This section follows a nanobody (VHH) modelled against translation initiation factor 6.

Target sequence: MQKAEKGIPVPVEKFDLDGNPYIGVFLNANDKVLLIPERLSDNAAESIEKALNVEVLYFYPGTRLLGSLLAMNNAGILFSEYIRDSVSDEFLREVEERGMRVGFLEDKLTALGNNILLNNKKALLHPGYGRRSIKFIEDTLDVETAVGTIAGIKVTGSVGVVTDKGLLVHPKLTSREEEALEEFFCLSPVKVTVNFGSPFVGAAVVANNRGALVGSKSTGIEMGKVEDGLNIL

Starting nanobody sequence: QVQLVETGGGLVQPGGSLKLSCAASGSTISNWAVGWYRQAPGKQRELVATMLSDDYTLSEDSVKGRFTISRDNAKNTVYLQMNSLKPEDTAVYYCNAYDRENAVEEYWGQGTQVTVSS

The predicted pose of the binder on its target:
């Protein structure tokens, strides 16, 4: 077997941005692209390519917080209406050329990546979204939705990670929440910590159906649980 | 408009201590993610310590046990306590904050110089 060919995934890699291991705050990915707010070093680009096997798109809408701000899956990308003027037509064309819908949601709950825990089929939303916003989210991202919490926390995308293959959650997920999540996602939730005991799993993990980047302060035990919980390999 | 202003930098001898302060105005930052970065001459800016919530802090390995991030919500202020300072800690230190529920903007202070030399 040839060594280290381009396009062969390395399933789980440690990563940070400027030394900050809460990479889920800054990066956003699906199975097609990873959005990054800063130019990559050669080492960073290699790590992303090995783990996620995606094309990297540079995108800076006046903030680095792409993981917290944006909700994205293979079907579409959802922006807050409040950043519309910071998103160039050129970037929108790049997204649309890859077959993704674009939506700008007018809602005061602007941290869409923190408020929406989604894969390609389903999304668990912050309970504060109303019917009009829910419909817009469903139409843009082509998902079925539910509202709820994880460990009583409403910013579900910050405290969970879901792909089409696995579901990671805050370690204080309640039994009632666990039953609801398992029924809704058809995935067994796996309780994890990252970055040496942090329960903010969504803030520290960037995953797709092929692999994951995990915050650089994570232990070997934490990395193994992420790999197992996402059913990578 | 949210502003972050760092104070407390200066010249200190190796083994000494400093406490940096980052005072926020324009919004209450008590539930925000906060952090300290540093940039030494000729190097990239790197995280020193961060706190997504009051219960969970992280520090860079080289400062672990020596530096402590904290906040005082009544004063709307974030701190970095720096003990056992070394020459390699010499850098400009930047305060950083953002609202975890409203992620449209990340805020930075202007920085404060810390110089550790004999």
């Amino acid at each position: 077997m040839q060594k280290a060919e381009k396009g062969i995934p390395v399933p789980v890699e440690k990563f940070d941005l400027d030394g900050n291991p809460y990479i889920g705050v800054f990066l956003n990915a699906n199975d097609k692209v990873l959005l990054i707010p800063e130019r990559l070093s050669d080492n960073a680009a290699e790590s992303i390519e090995k783990a996620l096997n995606v094309e990297v798109l540079y995108f800076y809408p006046g903030t680095r917080l792409l993981g917290s701000l944006l909700a994205m899956n293979n079907a579409g990308i959802l922006f807050s209406e409040y950043i519309r003027d910071s998103v160039s037509d050129e970037f929108l064309r790049e997204v649309e050329e890859r077959g993704m819908r674009v939506g700008f949601l007018e809602d005061k709950l602007t941290a869409l990546g923190n408020n929406i825990l989604l894969n390609n089929k389903k999304a668990l939303l912050h309970p504060g979204y109303g019917r009009r916003s829910i419909k817009f989210i469903e139409d843009t991202l082509d998902v079925e939705t539910a509202v709820g919490t994880i460990a009583g926390i409403k910013v579900t995308g910050s405290v969970g990670v879901v792909t089409d293959k696995g579901l990671l959650v805050h370690p204080k997920l309640t039994s009632r929440e666990e039953e609801a999540l398992e029924e809704f996602f058809c995935l067994s939730p796996v309780k994890v910590t990252v970055n040496f005991g942090s329960p903010f799993v969504g803030a520290a993990v960037v995953a797709n159906n092929r692999g994951a980047l995990v915050g650089s302060k994570s232990t070997g035990i934490e990395m193994g649980k992420v790999e197992d919980g996402l059913n990578i390999l | 408009q949210v502003q972050l202003v760092e104070t407390g930098g200066g010249l200190v001898q190796p083994g000494g201590s400093l406490k940096l302060s980052c005072a926020a105005s324009g919004s209450t930052i008590s539930n925000w993610a906060v952090g300290w970065y540093r940039q030494a001459p000729g190097k990239q800016r790197e995280l020193v310590a961060t706190m997504l919530s009051d219960d969970y802090t992280l520090s860079e390995d080289s400062v672990k046990g020596r530096f402590t991030i904290s906040r005082d919500n009544a004063k709307n202020t974030v701190y970095l306590q720096m003990n056992s300072l070394k020459p390699e800690d010499t850098a400009v230190y930047y305060c950083n904050a953002y609202d975890r529920e409203n992620a449209v903007e990340e805020y930075w202070g202007q920085g404060t110089q810390v110089t550790v030399s004999s």

Nothing here was tested at the bench: the structures, and every judgement of how a substitution affects binding, are computed predictions. Residues are numbered sequentially along each chain, not by an antibody scheme.

### L52T with Y98R

The first mutant carries two substitutions in the binder. Leu52, in CDR2, packs on the target's Tyr22 and Phe200; Tyr98, in CDR3, packs on the target's Val25 and Leu65. The predicted affinity of the L52T, Y98R mutant, set against the starting design, comes out far behind, so the starting design is kept. Thr52 retains only Phe200 and Arg98 only Val25. The modelled pose also shifts, and framework Leu47 loses its backbone hydrogen bond to the target's Asp18. A likely reason is that smaller or charged side chains cover these nonpolar surfaces less well, though the two substitutions cannot be separated.

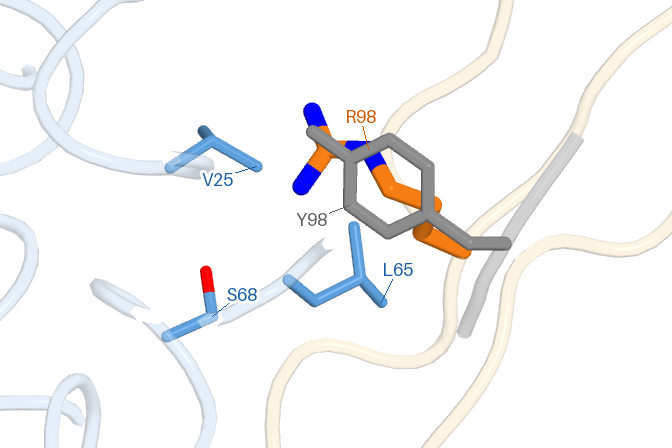
Close-up of Y98R near target residues Val25, Leu65 and Ser68, with the old side chain in gray, the new one in orange and the target's residues in blue. Only one of the repeated predictions is pictured each time, with dashes for its possible hydrogen bonds; the text goes by what most predictions agree on, which may be fewer bonds.

### T50R with L52P

Both substitutions fall in CDR2, where the binder's Thr50 packs on the target's Tyr22 and Leu52 on Tyr22 and Phe200. With T50R and L52P modelled together, the change appears to impair binding to the target severely, and the starting design stands. The model finds no pose it can trust, so there are no new contacts to read. Arginine is much larger than threonine and charged, which may suit the space beside Tyr22 poorly; proline also lacks leucine's longer, flexible side chain.

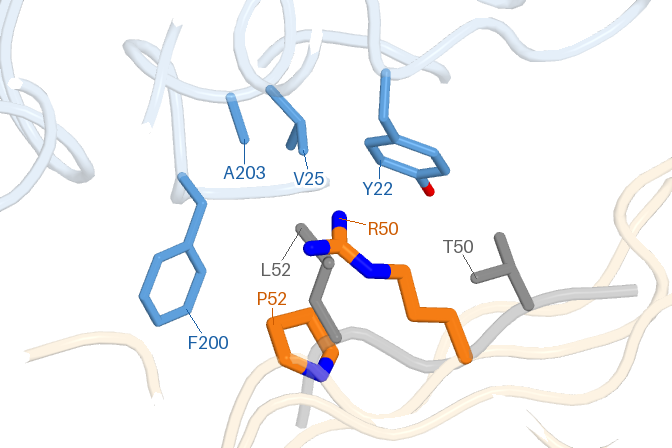
Close-up of T50R and L52P near target residues Tyr22, Val25, Phe200 and Ala203.

### Y56R with Y98S

This mutant replaces two binder tyrosines. Tyr56, in CDR2, lies against the target's Pro199 and Phe200, and Tyr98, in CDR3, against Val25 and Leu65. The mutant's predicted engagement with the target likely fades, and by a wide margin; the starting design remains the reference. Its placement on the target is too uncertain to assign contacts. Both substitutions remove an aromatic ring from a largely nonpolar contact, a plausible cause, but their shares are unknown.

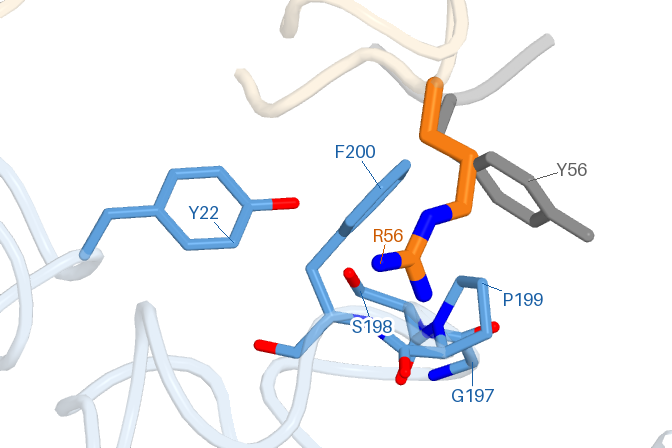
Close-up of Y56R, laid onto the earlier design's pose, near target residues Tyr22, Gly197, Ser198, Pro199 and Phe200.

### Y56F with E101R

Here the binder's Tyr56, packed on the target's Pro199 and Phe200, becomes phenylalanine, while Glu101 in CDR3, joined to the target's Ala111 through a backbone-to-backbone hydrogen bond, becomes arginine. Predicted binding to the target under Y56F and E101R is improved, and this mutant becomes the best design so far. Phe56 now packs on Gly197 and Ser198. Arg101 makes only slight contact with Thr110 and Ala111, but the binder's Val104 gains Thr110 and its Trp108 gains Arg64. Phe56 keeps an aromatic ring without the polar hydroxyl, which may suit this loop; the contacts do not show which substitution brings the gain.

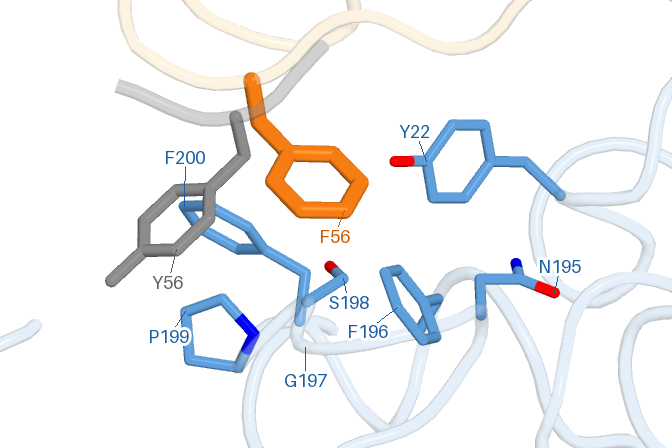
Close-up of Y56F near target residues Tyr22, Asn195, Phe196, Gly197, Ser198, Pro199 and Phe200.

### F56L with N102I and V104Q

Three binder positions change together. Phe56 packs on the target's Gly197 and Ser198; Asn102 hydrogen-bonds to Thr110 through both backbone and side chain, and to Ala111 through its backbone; Val104 packs on Thr110. The predicted affinity of this triple mutant, set against the best design so far, falls far behind, and it is not carried forward. Leu56 only grazes Tyr22. Ile102 turns to Asn114 and Val155, Gln104 moves to Ala111, and the binder's Arg100 loses Ser158 and Phe200. Isoleucine's side chain cannot hydrogen-bond as asparagine's does, which may contribute to the loss.

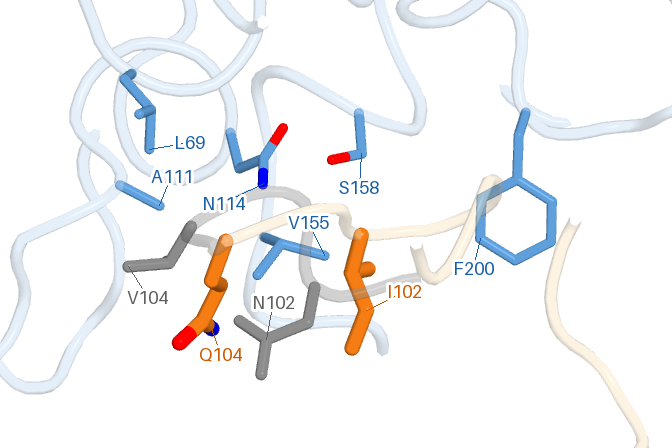
Close-up of V104Q and N102I, with the old binder laid onto the new pose, near target residues Leu69, Ala111, Asn114, Val155, Ser158 and Phe200.

### L58F with R101A

The binder's Leu58, at the end of CDR2, packs on the target's Pro21, Tyr22 and Asn195, while Arg101 only lightly touches Thr110 and Ala111. L58F and R101A, modelled as a pair, appear to impair binding to the target strongly, so the best design so far is unchanged. Phe58 keeps Pro21 and reaches Lys217, but gives up Tyr22 and Asn195. Ala101 is in the same slight contact as before. The bulkier ring probably fits less well among these residues, although R101A may also matter.

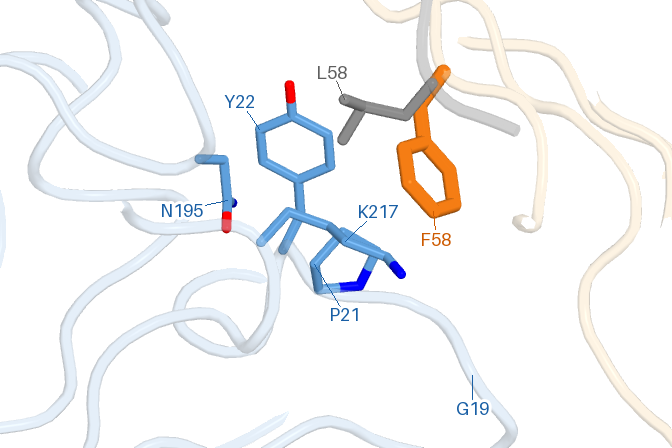
Close-up of L58F near target residues Gly19, Pro21, Tyr22, Asn195 and Lys217.

### T50R with R101E

Arginine is placed again at binder position 50, where Thr50 packs on the target's Tyr22, and Arg101 returns to the starting glutamate. Arg101 has only marginal contact with Thr110 and Ala111. The engagement of this mutant with the target likely fades sharply in the prediction, and the mutant is set aside. No dependable pose emerges. As in the earlier mutant with T50R, a large charged group replaces a small side chain beside Tyr22, a plausible source of trouble; the effect of Glu101 cannot be read from this pair.

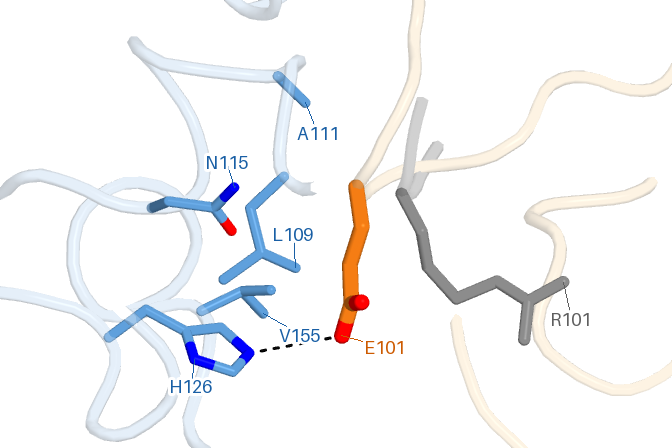
Close-up of R101E near target residues Leu109, Ala111, Asn115, His126 and Val155.

### L52V with S59G and Y98Q

The binder's Leu52 packs on the target's Tyr22 and Phe200, Ser59 lightly meets Lys217, and Tyr98 packs on Val25 and Leu65. Predicted binding to the target under L52V, S59G and Y98Q is badly impaired, and the best design so far stays in place. The complex is not modelled with enough confidence to list contacts. Glutamine is polar and has no ring to lay against Val25 and Leu65, while valine is shorter than leucine; either could weaken the packing.

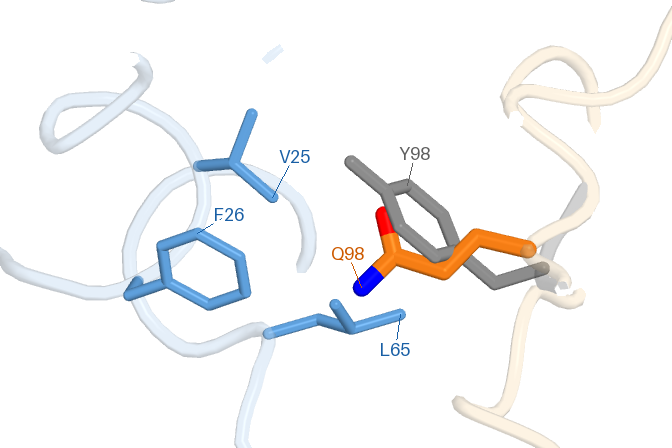
Close-up of Y98Q, laid onto the earlier design's pose, near target residues Val25, Phe26 and Leu65.

### L58I with N102R

The binder's Leu58 packs on the target's Pro21, Tyr22 and Asn195. Asn102 hydrogen-bonds to Thr110 through backbone and side chain, and to Ala111 through its backbone. The predicted affinity of the L58I, N102R mutant, set against the best design so far, comes out ahead, and both substitutions are carried forward. Ile58 keeps all three neighbours and adds Lys217. Arg102 retains only the backbone hydrogen bond to Thr110. The wider contact of Ile58 may explain the gain, but N102R could also contribute in a way the contacts do not reveal.

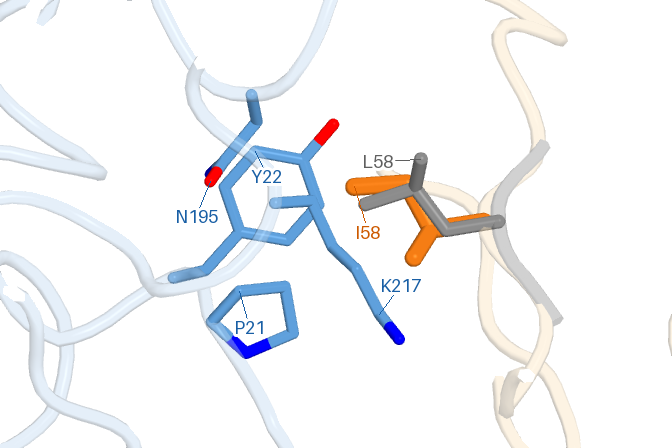
Close-up of L58I near target residues Pro21, Tyr22, Asn195 and Lys217.

### T50H with F56Y and E106Q

This mutant alters binder Thr50, which packs on the target's Tyr22; Phe56, which packs on Gly197 and Ser198; and Glu106, in CDR3, which forms a salt bridge with Arg64, hydrogen-bonds to its backbone and packs on Leu65. The three substitutions, modelled together, appear to impair binding to the target greatly, and the best design so far is retained. The model gives no reliable arrangement of the complex. Glutamine is uncharged and cannot keep the salt bridge to Arg64, a likely part of the loss.

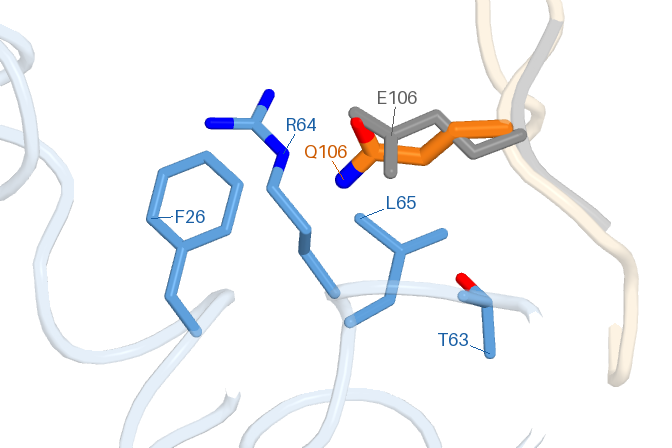
Close-up of E106Q, laid onto the earlier design's pose, near target residues Phe26, Thr63, Arg64 and Leu65.

### D54R with I58L

The binder's Asp54, in CDR2, has no lasting contact with the target, while Ile58 packs on Pro21, Tyr22, Asn195 and Lys217. The engagement of the D54R, I58L mutant with the target likely fades, a clear step down in the prediction but not a collapse, and the mutant is not adopted. Arg54 finds no stable partner either. Leu58 keeps Pro21 and Tyr22 but loses Asn195 and Lys217, and this narrower contact is the likeliest visible reason.

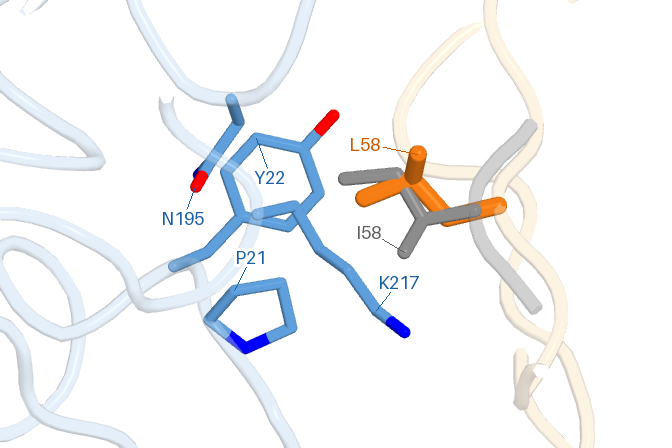
Close-up of I58L near target residues Pro21, Tyr22, Asn195 and Lys217.

### D54L with F56K

Asp54 of the binder again starts without a steady target contact, and Phe56 packs on the target's Gly197 and Ser198. Predicted binding to the target under D54L and F56K is heavily impaired, leaving the best design so far as it was. The modelled complex is too uncertain to interpret contact by contact. Lysine trades an aromatic ring for a flexible charged chain, which may explain much of the loss, though D54L is not tested alone.

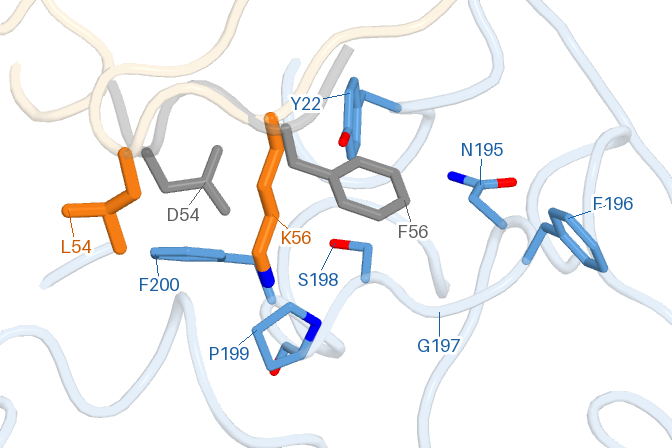
Close-up of F56K and D54L, laid onto the earlier design's pose, near target residues Tyr22, Asn195, Phe196, Gly197, Ser198, Pro199 and Phe200.

### Y98Q with E106M

Both substitutions lie in CDR3. The binder's Tyr98 packs on the target's Val25 and Leu65; Glu106 pairs with Arg64 through charge and a hydrogen bond to its backbone, and also packs on Leu65. The predicted affinity of the Y98Q, E106M mutant, set against the best design so far, is far behind, and the mutant is dropped. Confidence in the pose is lost. Methionine carries no charge to answer Arg64, and glutamine has no aromatic ring, so both contacts are probably weakened.

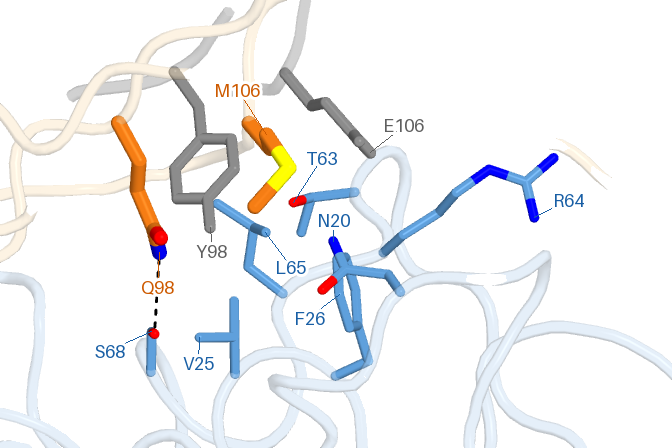
Close-up of E106M and Y98Q near target residues Asn20, Val25, Phe26, Thr63, Arg64, Leu65 and Ser68.

### L52P with Y98R

Two substitutions seen earlier with other partners now meet. The binder's Leu52 packs on the target's Tyr22 and Phe200, and Tyr98 on Val25 and Leu65. Together, L52P and Y98R appear in the model to impair binding to the target severely, so the best design so far is kept. Again no trustworthy pose results. The mutant gives up leucine's nonpolar reach and tyrosine's ring at once, a reasonable but unproven explanation.

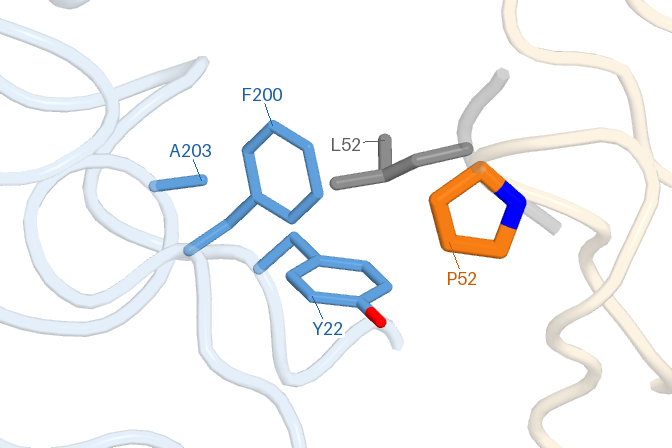
Close-up of L52P, laid onto the earlier design's pose, near target residues Tyr22, Phe200 and Ala203.

### R100L with R101E and E105D

Three neighbouring CDR3 positions change. The binder's Arg100 hydrogen-bonds to the target's Asn114 through its backbone and to Ser158, and packs on Phe200. Arg101 scarcely meets Thr110 and Ala111, and Glu105 scarcely meets Thr63 and Leu65. The engagement of this mutant with the target likely intensifies, and it becomes the best design so far. Leu100 keeps only the Asn114 bond. Glu101, however, forms backbone hydrogen bonds with Thr110, Ala111 and Asn115 and another hydrogen bond to His126, while Asp105 hydrogen-bonds to Thr63. Ala103 trades its packing on Ser68, Leu69 and Ala111 for a backbone hydrogen bond to Thr110. The new polar contacts plausibly outweigh those lost, but the share of each substitution is unknown.

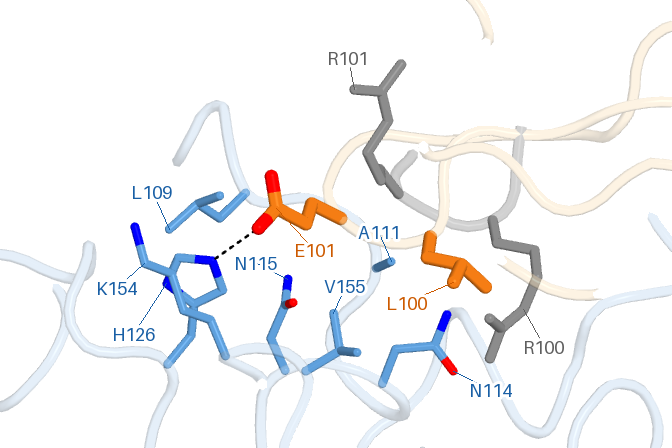
Close-up of R101E and R100L near target residues Leu109, Ala111, Asn114, Asn115, His126, Lys154 and Val155.

### The final design

The last mutant is the best overall, with predicted binding far better than that of the starting design. It differs from the start by Y56F, L58I, R100L, N102R and E105D; position 101 is glutamate again.

Final nanobody sequence: QVQLVETGGGLVQPGGSLKLSCAASGSTISNWAVGWYRQAPGKQRELVATMLSDDFTISEDSVKGRFTISRDNAKNTVYLQMNSLKPEDTAVYYCNAYDLERAVDEYWGQGTQVTVSS

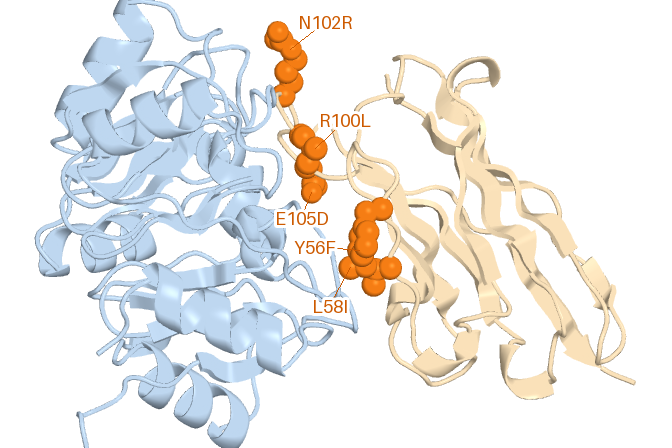
The whole final complex, with the target in pale blue, the binder in pale orange and the side chains that differ from the start shown as orange spheres.

### What this target wants from a binder

The predictions favor a nonpolar and aromatic CDR2 face against the target's Tyr22 and its loop from Gly197 to Phe200. They favor keeping leucine at binder position 52 and a small threonine at 50: every replacement tried there fares far worse, though always alongside other changes. At 56, phenylalanine is the preferred choice, while leucine, arginine and lysine all appear in much weaker mutants. At 58, isoleucine beside Pro21, Tyr22, Asn195 and Lys217 looks better than leucine or phenylalanine, again with partners that blur the evidence.

In CDR3, the predictions favor tyrosine at 98 against Leu65, and glutamate at 106 to answer the positive charge of Arg64. Arginine, serine and glutamine at 98, and uncharged glutamine or methionine at 106, are best avoided. The stretch from 100 to 105 depends more on context. Glutamate at 101 belongs to the best design, yet arginine there accompanied an earlier gain, so its value seems tied to its neighbours. Aspartate at 105 offers a hydrogen bond to Thr63, and arginine at 102 is tolerated while its backbone holds Thr110. The safest reading is to preserve the nonpolar CDR2 contacts and the charge pairing with Arg64, then tune the CDR3 tip as a group.